An arginine stands on a strand of the binding site, a positive charge with acidic and hydrophobic side chains for neighbours. It belongs to the target, the outer membrane lipoprotein carrier protein LolA from a Gammaproteobacteria bacterium.

Target sequence: MNKFFSLFLYFVSFQLQLMEISPQNLFDIFNSRSFFSADFNQSTIQDDKERKIQGSINASRDGKFKVTYLEPISEIISSDGKNLFRLDYELNQLDVFSVEDYFTNIESPISFFTKSSGELSEIYAVDHCDQTDEISVCSLTPIEDDTFLKKLFISLDINTIYSISYNDTFDQEVKIFFTNLSWQNLSDEKFTFDMPPKIDIVYH

Starting minibinder: MEEYIREKVEKALEKYKDKLSEKAIEAVREKFDKRVEKIKKVKDEERREELLFQLFLFLITFIKLFIIEKKKQ

Co-folded model of the target and the binder:
Amino acid sequence: MNKFFSLFLYFVSFQLQLMEISPQNLFDIFNSRSFFSADFNQSTIQDDKERKIQGSINASRDGKFKVTYLEPISEIISSDGKNLFRLDYELNQLDVFSVEDYFTNIESPISFFTKSSGELSEIYAVDHCDQTDEISVCSLTPIEDDTFLKKLFISLDINTIYSISYNDTFDQEVKIFFTNLSWQNLSDEKFTFDMPPKIDIVYH
Amino acid sequence: MEEYIREKVEKALEKYKDKLSEKAIEAVREKFDKRVEKIKKVKDEERREELLFQLFLFLITFIKLFIIEKKKQ
Repeated sequence: MNKFFSLFLYFVSFQLQLMEISPQNLFDIFNSRSFFSADFNQSTIQDDKERKIQGSINASRDGKFKVTYLEPISEIISSDGKNLFRLDYELNQLDVFSVEDYFTNIESPISFFTKSSGELSEIYAVDHCDQTDEISVCSLTPIEDDTFLKKLFISLDINTIYSISYNDTFDQEVKIFFTNLSWQNLSDEKFTFDMPPKIDIVYH
Repeated sequence: MEEYIREKVEKALEKYKDKLSEKAIEAVREKFDKRVEKIKKVKDEERREELLFQLFLFLITFIKLFIIEKKKQ
């Protein structure tokens, strides 16, 4: 009895030691966490011109998120899972989109924090993952041939995400670097924003 | 700067013209013009340039959505 039980525990432990980040488990690593928060630095390059943007993100696996851009432009992009809101403080404008109409099939890096493994598997094929010094870089390709994103790369380990990068079909190269990453629970207030008075609201 | 961003938008529209209706193309151009009118009221030139770059990203969203909408037809 004890010898068979000891072998079973040894076998389970051996299997856990062999679990690397792979195409087969990448999305489950995201799905094991219900909440995500981080600060980020984003670099966008087009026509050899680089634009850098700083901000923060709060996201939940139920489809809620809030991206706060702090510099150089003060903007909030958020979703309650049904609508998407783009608040531009400088232009005093709120743009409202229906998620059902606009984001069902659009490839977006935010989806890694808001969609299930099943949903992500319908959007992206994970081509390969390469590991160097405990850090994995996975390559992803959109499943649909006629898409707006060519290839996406995620740099991560089991505990954190270091960066996401991609090229789109509009000749933009985007790199997003995360800091202060946390998987801790987020209260509902982390997904809301203050509505400026007399804001122009535009429904799309 | 405004003309540079307009040229980028027109290039994107041309790239996808076979997947966009004439109404969608005009809608993108109208959204560009309306948002530029608001950007012109911003006093700081550096802030206007940043908002113009963000305008391009904003309009790409609509181009994608109009392409997706046309596929469903």

The 73-residue binder has three helices, and the third lies across that arginine, target R86. Each mutant is compared with its parent, the best design so far. All structures and outcomes here come from prediction, and none from experiment.

## Y4W, Y16A, E50Q, F58N

This mutant is predicted to bind far worse. In the parent, binder Y4 hydrogen-bonds to target D47, Y16 rests on target F148 and F170, E50 on target P72, and F58 on target R86 and D95. Removing two aromatic rings plausibly costs packing, but the mutant cannot be placed reliably, so its contacts are unknown.

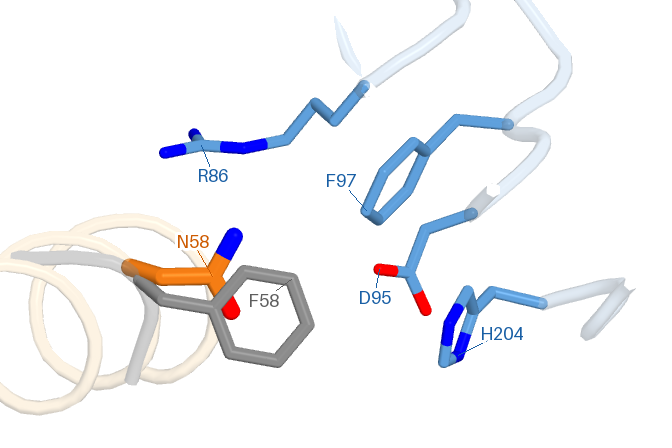
Binder F58N, laid onto the parent's pose near target R86, D95, F97 and H204, with the old side chain gray, the new one orange and target residues blue. The close-ups each come from a single predicted structure, whose polar contacts are dashed; the discussion ignores those that don't recur across predictions.

## F56Y, T61G, L65D

These mutations are expected to enhance affinity greatly. Binder L65 lay against target F97, Y102 and I106; D65 keeps F97, adds target L84 and forms a salt bridge with target R86. Binder T61 had no stable partner, whereas the G61 backbone hydrogen-bonds to the same arginine. Binder Y56 retains target Q46 but leaves Q172, and the pose shifts.

Giving the arginine polar partners probably helps, although no mutation is tested alone. This mutant becomes the parent.

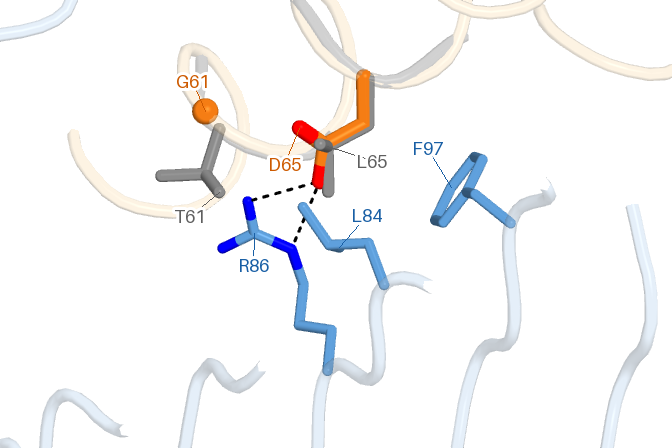
Binder L65D and T61G beside target L84, R86 and F97, with the old binder laid onto the new pose.

## F66G, K71R, K72N

Predicted affinity is essentially unchanged, and the parent stays. Binder G66 gives up the ring that lay on target F97 and H204, and N72 loses hydrogen bonds to the backbone of target S98 and E100. Binder R71 picks up the E100 backbone, which may offset some of the loss.

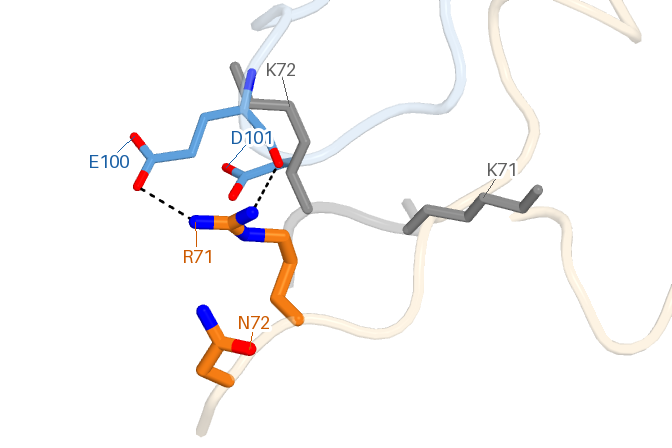
Binder K71R and K72N near target E100 and D101.

## R35Q, K38L, K71Q

By the model, this mutant is far less likely to bind. In the parent, binder R35 pairs with target D88, and both R35 and K38 lean on target E90 and L91, while binder K71 only grazes the surface. No dependable pose emerges, but stripping positive charge from a helix that faces acidic residues is a likely cost.

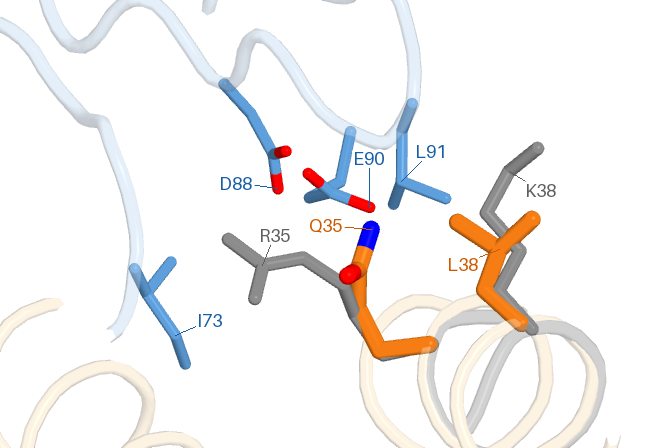
Binder R35Q and K38L, laid onto the parent's pose by target I73, D88, E90 and L91.

## K31L, L57M, I68A

The combination is predicted to impair binding severely. Leucine cannot replace the salt bridges from binder K31 to target D88 and D95. Binder A68 trades target Y102 and F148 for N105 and the F103 backbone, while binder M57 keeps target T44 and adds R51. The shifted pose also brings binder R35 close to target R86, so lost attraction and new repulsion may both contribute.

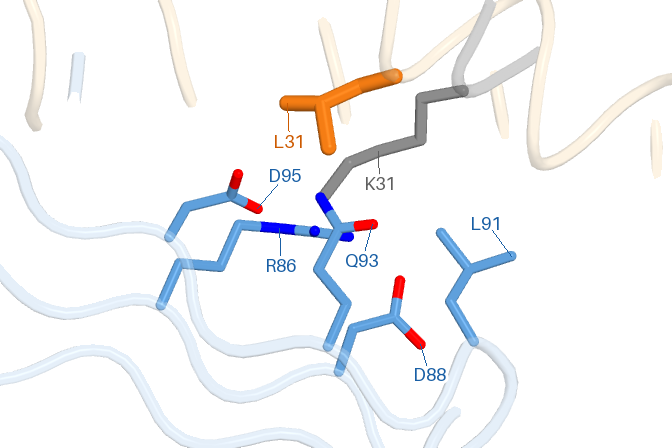
Binder K31L among target R86, D88, L91, Q93 and D95.

## K8Q, R47E, F62Q, K72R

Predicted affinity is much lower. Binder position 8 loses its salt bridge to target D47, and positions 47 and 72 lose their hydrogen bonds to the target backbone. As the pose moves, binder Q62 bonds to target E75, whereas the phenylalanine covered target D95 and F97. That bond seems poor compensation for such widespread losses.

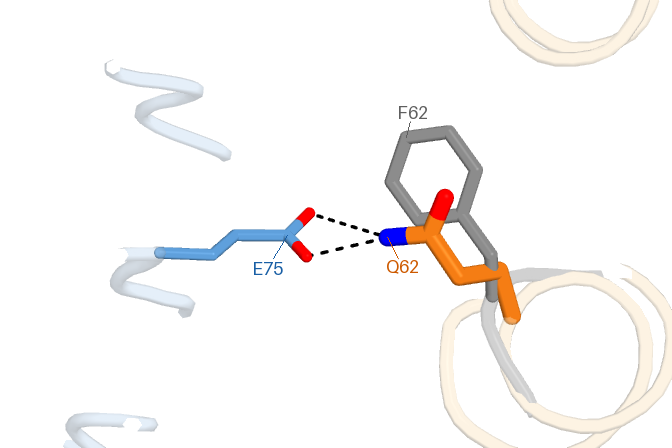
Binder F62Q beside target E75.

## F58L, F62N, D65E

These changes are expected to reduce affinity. Binder F58 spanned target Y69, I73 and E75, but leucine reaches only I73, and binder N62 makes only glancing contact. In a shifted pose, binder E65 hydrogen-bonds to target Y166 instead of pairing with R86. Conserving a charge does not necessarily conserve its partner.

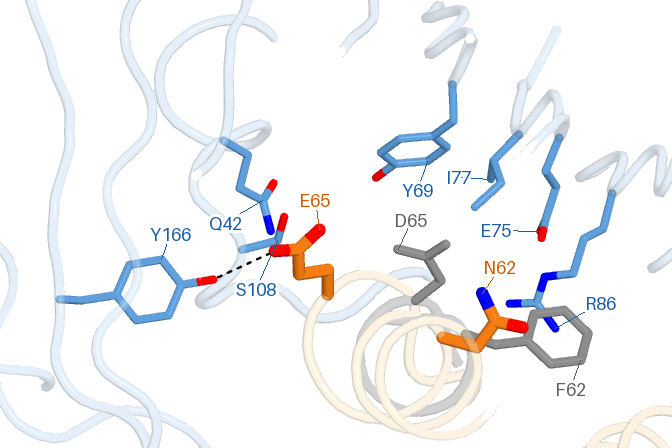
Binder D65E and F62N, with target residues including E75, R86 and Y166.

## K38W, F62N, E69M

This mutant is predicted to bind worse. Binder W38 merely brushes target E90, where lysine lay along E90 and L91, and binder N62 loosens the contact with target D95 and F97. Binder M69 gains target V99 and H204 but forfeits a hydrogen bond to the S98 backbone. The added packing apparently falls short of what is lost.

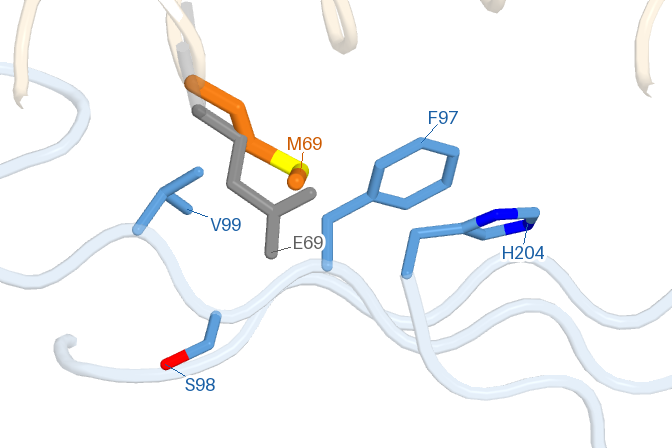
Binder E69M near target F97, S98, V99 and H204.

## R35Y, F62L, D65S, E69L

A large drop in affinity is predicted. Binder Y35 turns the salt bridge with target D88 into a hydrogen bond, and binder S65 keeps target F97 but loses R86. Binder L62 makes only light contact, and L69 leaves target F97 and S98 for H204. Neutralizing the charged pairs is a plausible cause.

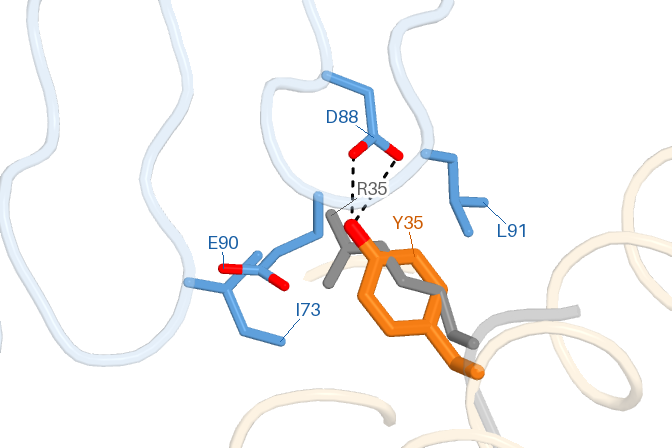
Binder R35Y against target I73, D88, E90 and L91.

## Y4H, K31Y, D65M

The model makes binding much less likely. Binder H4 drops the hydrogen bond to target D47. Binder Y31 bonds to target R86 in place of the salt bridges to D88 and D95, and binder M65 leaves that arginine for target S108 and P109 as the pose shifts. Neutral replacements again appear to suit this charged patch poorly.

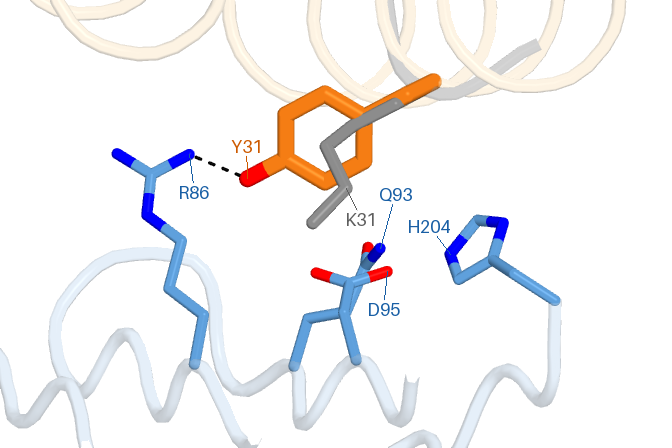
Binder K31Y near target R86, Q93, D95 and H204.

## K41D, L57F, F62L, K71R

This set is predicted to improve binding. Binder L57 touched target T44; the larger F57 reaches target Q42, I53 and Y69. Binder R71 forms salt bridges with target E107 and D146, where lysine hardly engaged. Binder L62 keeps target F97 but not D95, and binder position 41 has no lasting contact either way.

The ring and the new charge pairs may share the credit, though K71R and F62L also appeared in mutants that brought no gain. All four mutations pass into the new parent.

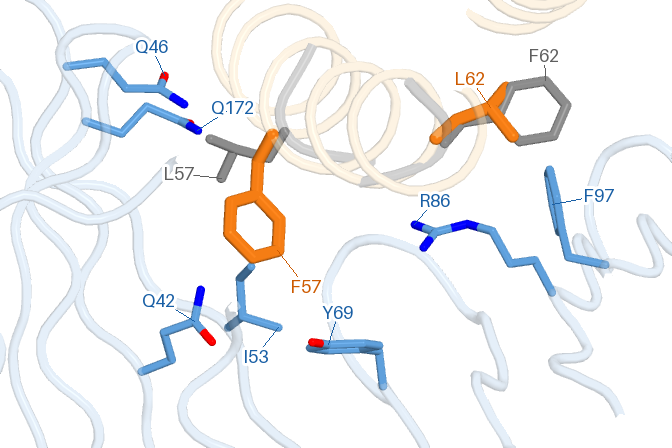
Binder L57F and F62L, with target residues including Q42, I53, Y69 and F97.

## Q54K, F66L, K72N

These mutations are expected to reduce affinity sharply. Binder Q54 hydrogen-bonded to the backbone of target K52; lysine instead pairs with target D88. The pose shifts, and binder K31 loses its bridges to target D88 and D95, suggesting that the lysines compete. Binder L66 also lets go of target F97 and H204, while position 72 had little contact to lose.

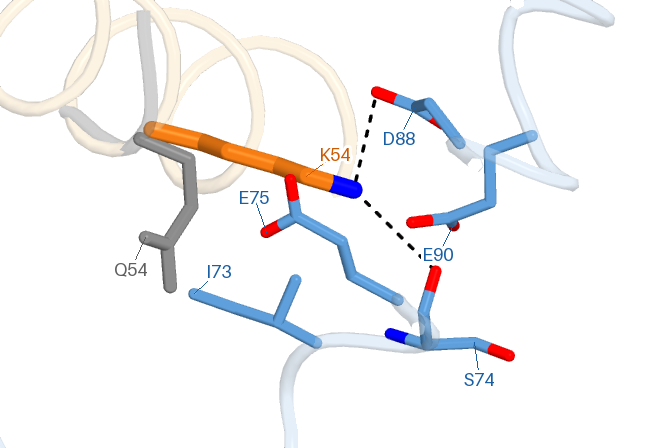
Binder Q54K near target I73, S74, E75, D88 and E90.

## E50N, I60L, I67G

The mutant is predicted to bind much worse. Binder N50 loses target P72, and G67 scarcely reaches target F148, on which isoleucine rested. Binder L60 keeps target F170 and adds Q172. Thinner packing toward both ends of the third helix may underlie the result and the accompanying change of pose.

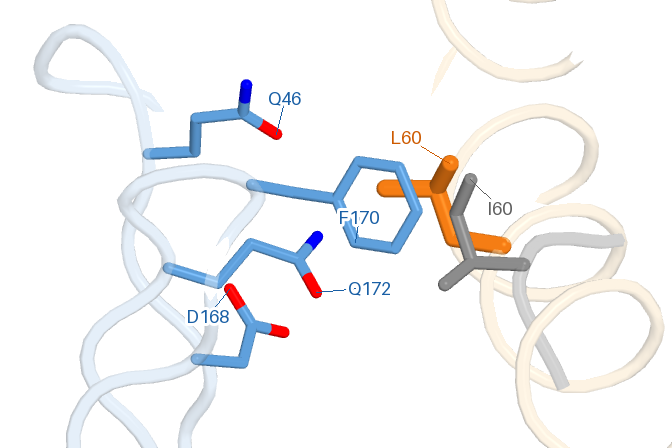
Binder I60L beside target Q46, D168, F170 and Q172.

## Y16K, R35Y, Q54K

Here predicted affinity is lower. Binder K16 holds target F170 but loses F148 and the hydrogen bond to T169. Binder Y35 offers target D88 a hydrogen bond where arginine bridged both E75 and D88. This time binder K54 preserves the bond to the target K52 backbone, which may help explain the milder loss.

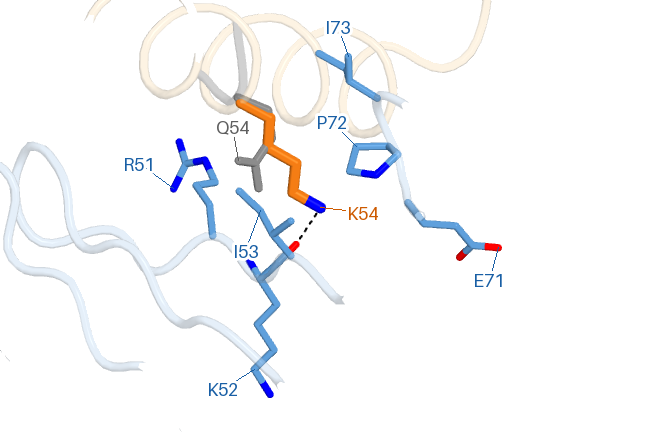
Binder Q54K, with target residues including K52, I53, P72 and I73.

## A12V, Q54K, K72N

Together these are predicted to impair binding greatly. Binder V12 sits on target F170 as alanine did, and binder N72 loses only a faint contact. Binder K54 leaves the target K52 backbone for E75 and D88, the pose shifts, and binder K31 again loses its salt bridges. The recurrence implicates Q54K without isolating it.

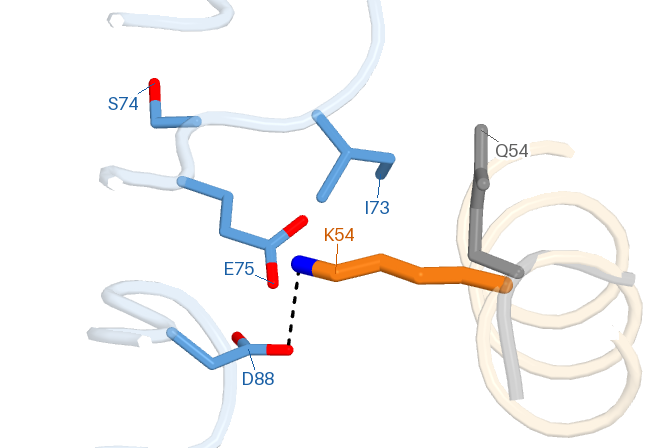
Binder Q54K near target I73, S74, E75 and D88.

## What LolA asks of a binder

The best design carries K41D, F56Y, L57F, T61G, F62L, L65D and K71R, and is predicted to bind far better than the start, with a confidently modelled interface.

Final sequence: MEEYIREKVEKALEKYKDKLSEKAIEAVREKFDKRVEKIKDVKDEERREELLFQLYFFLIGLIKDFIIEKRKQ

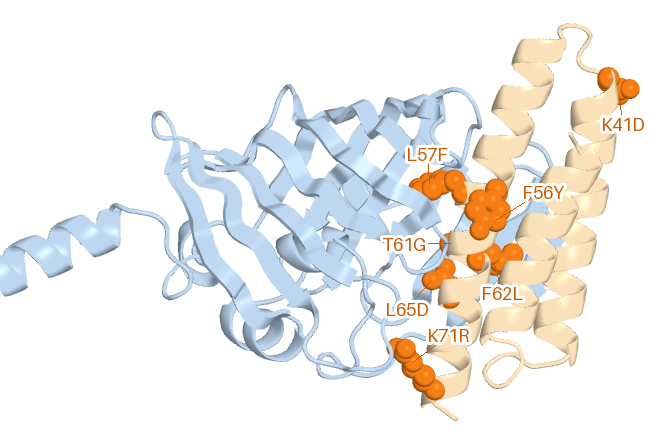
The final complex, target pale blue and binder pale orange, with side chains that differ from the start as orange spheres.

Because mutations always came in groups, preferences at single positions are inferences. The predictions favor well-placed charges: aspartate at binder position 65 for target R86, binder K31 and R35 for the acidic patch of target E75, D88 and D95, and binder R71 for target E107 and D146.

Around these, they favor aromatic rings at binder 57 and 58 against target Y69, a hydrophobic side chain at binder 62 on target F97, and binder Y16, I60, I67 and I68 covering target F148 and F170. Glutamine suits binder 54, where it bonds to the target backbone. They disfavor lysine there, neutral residues at binder 31, 35 or 65, polar amides at 62, and trimming the side chains that cover target F148.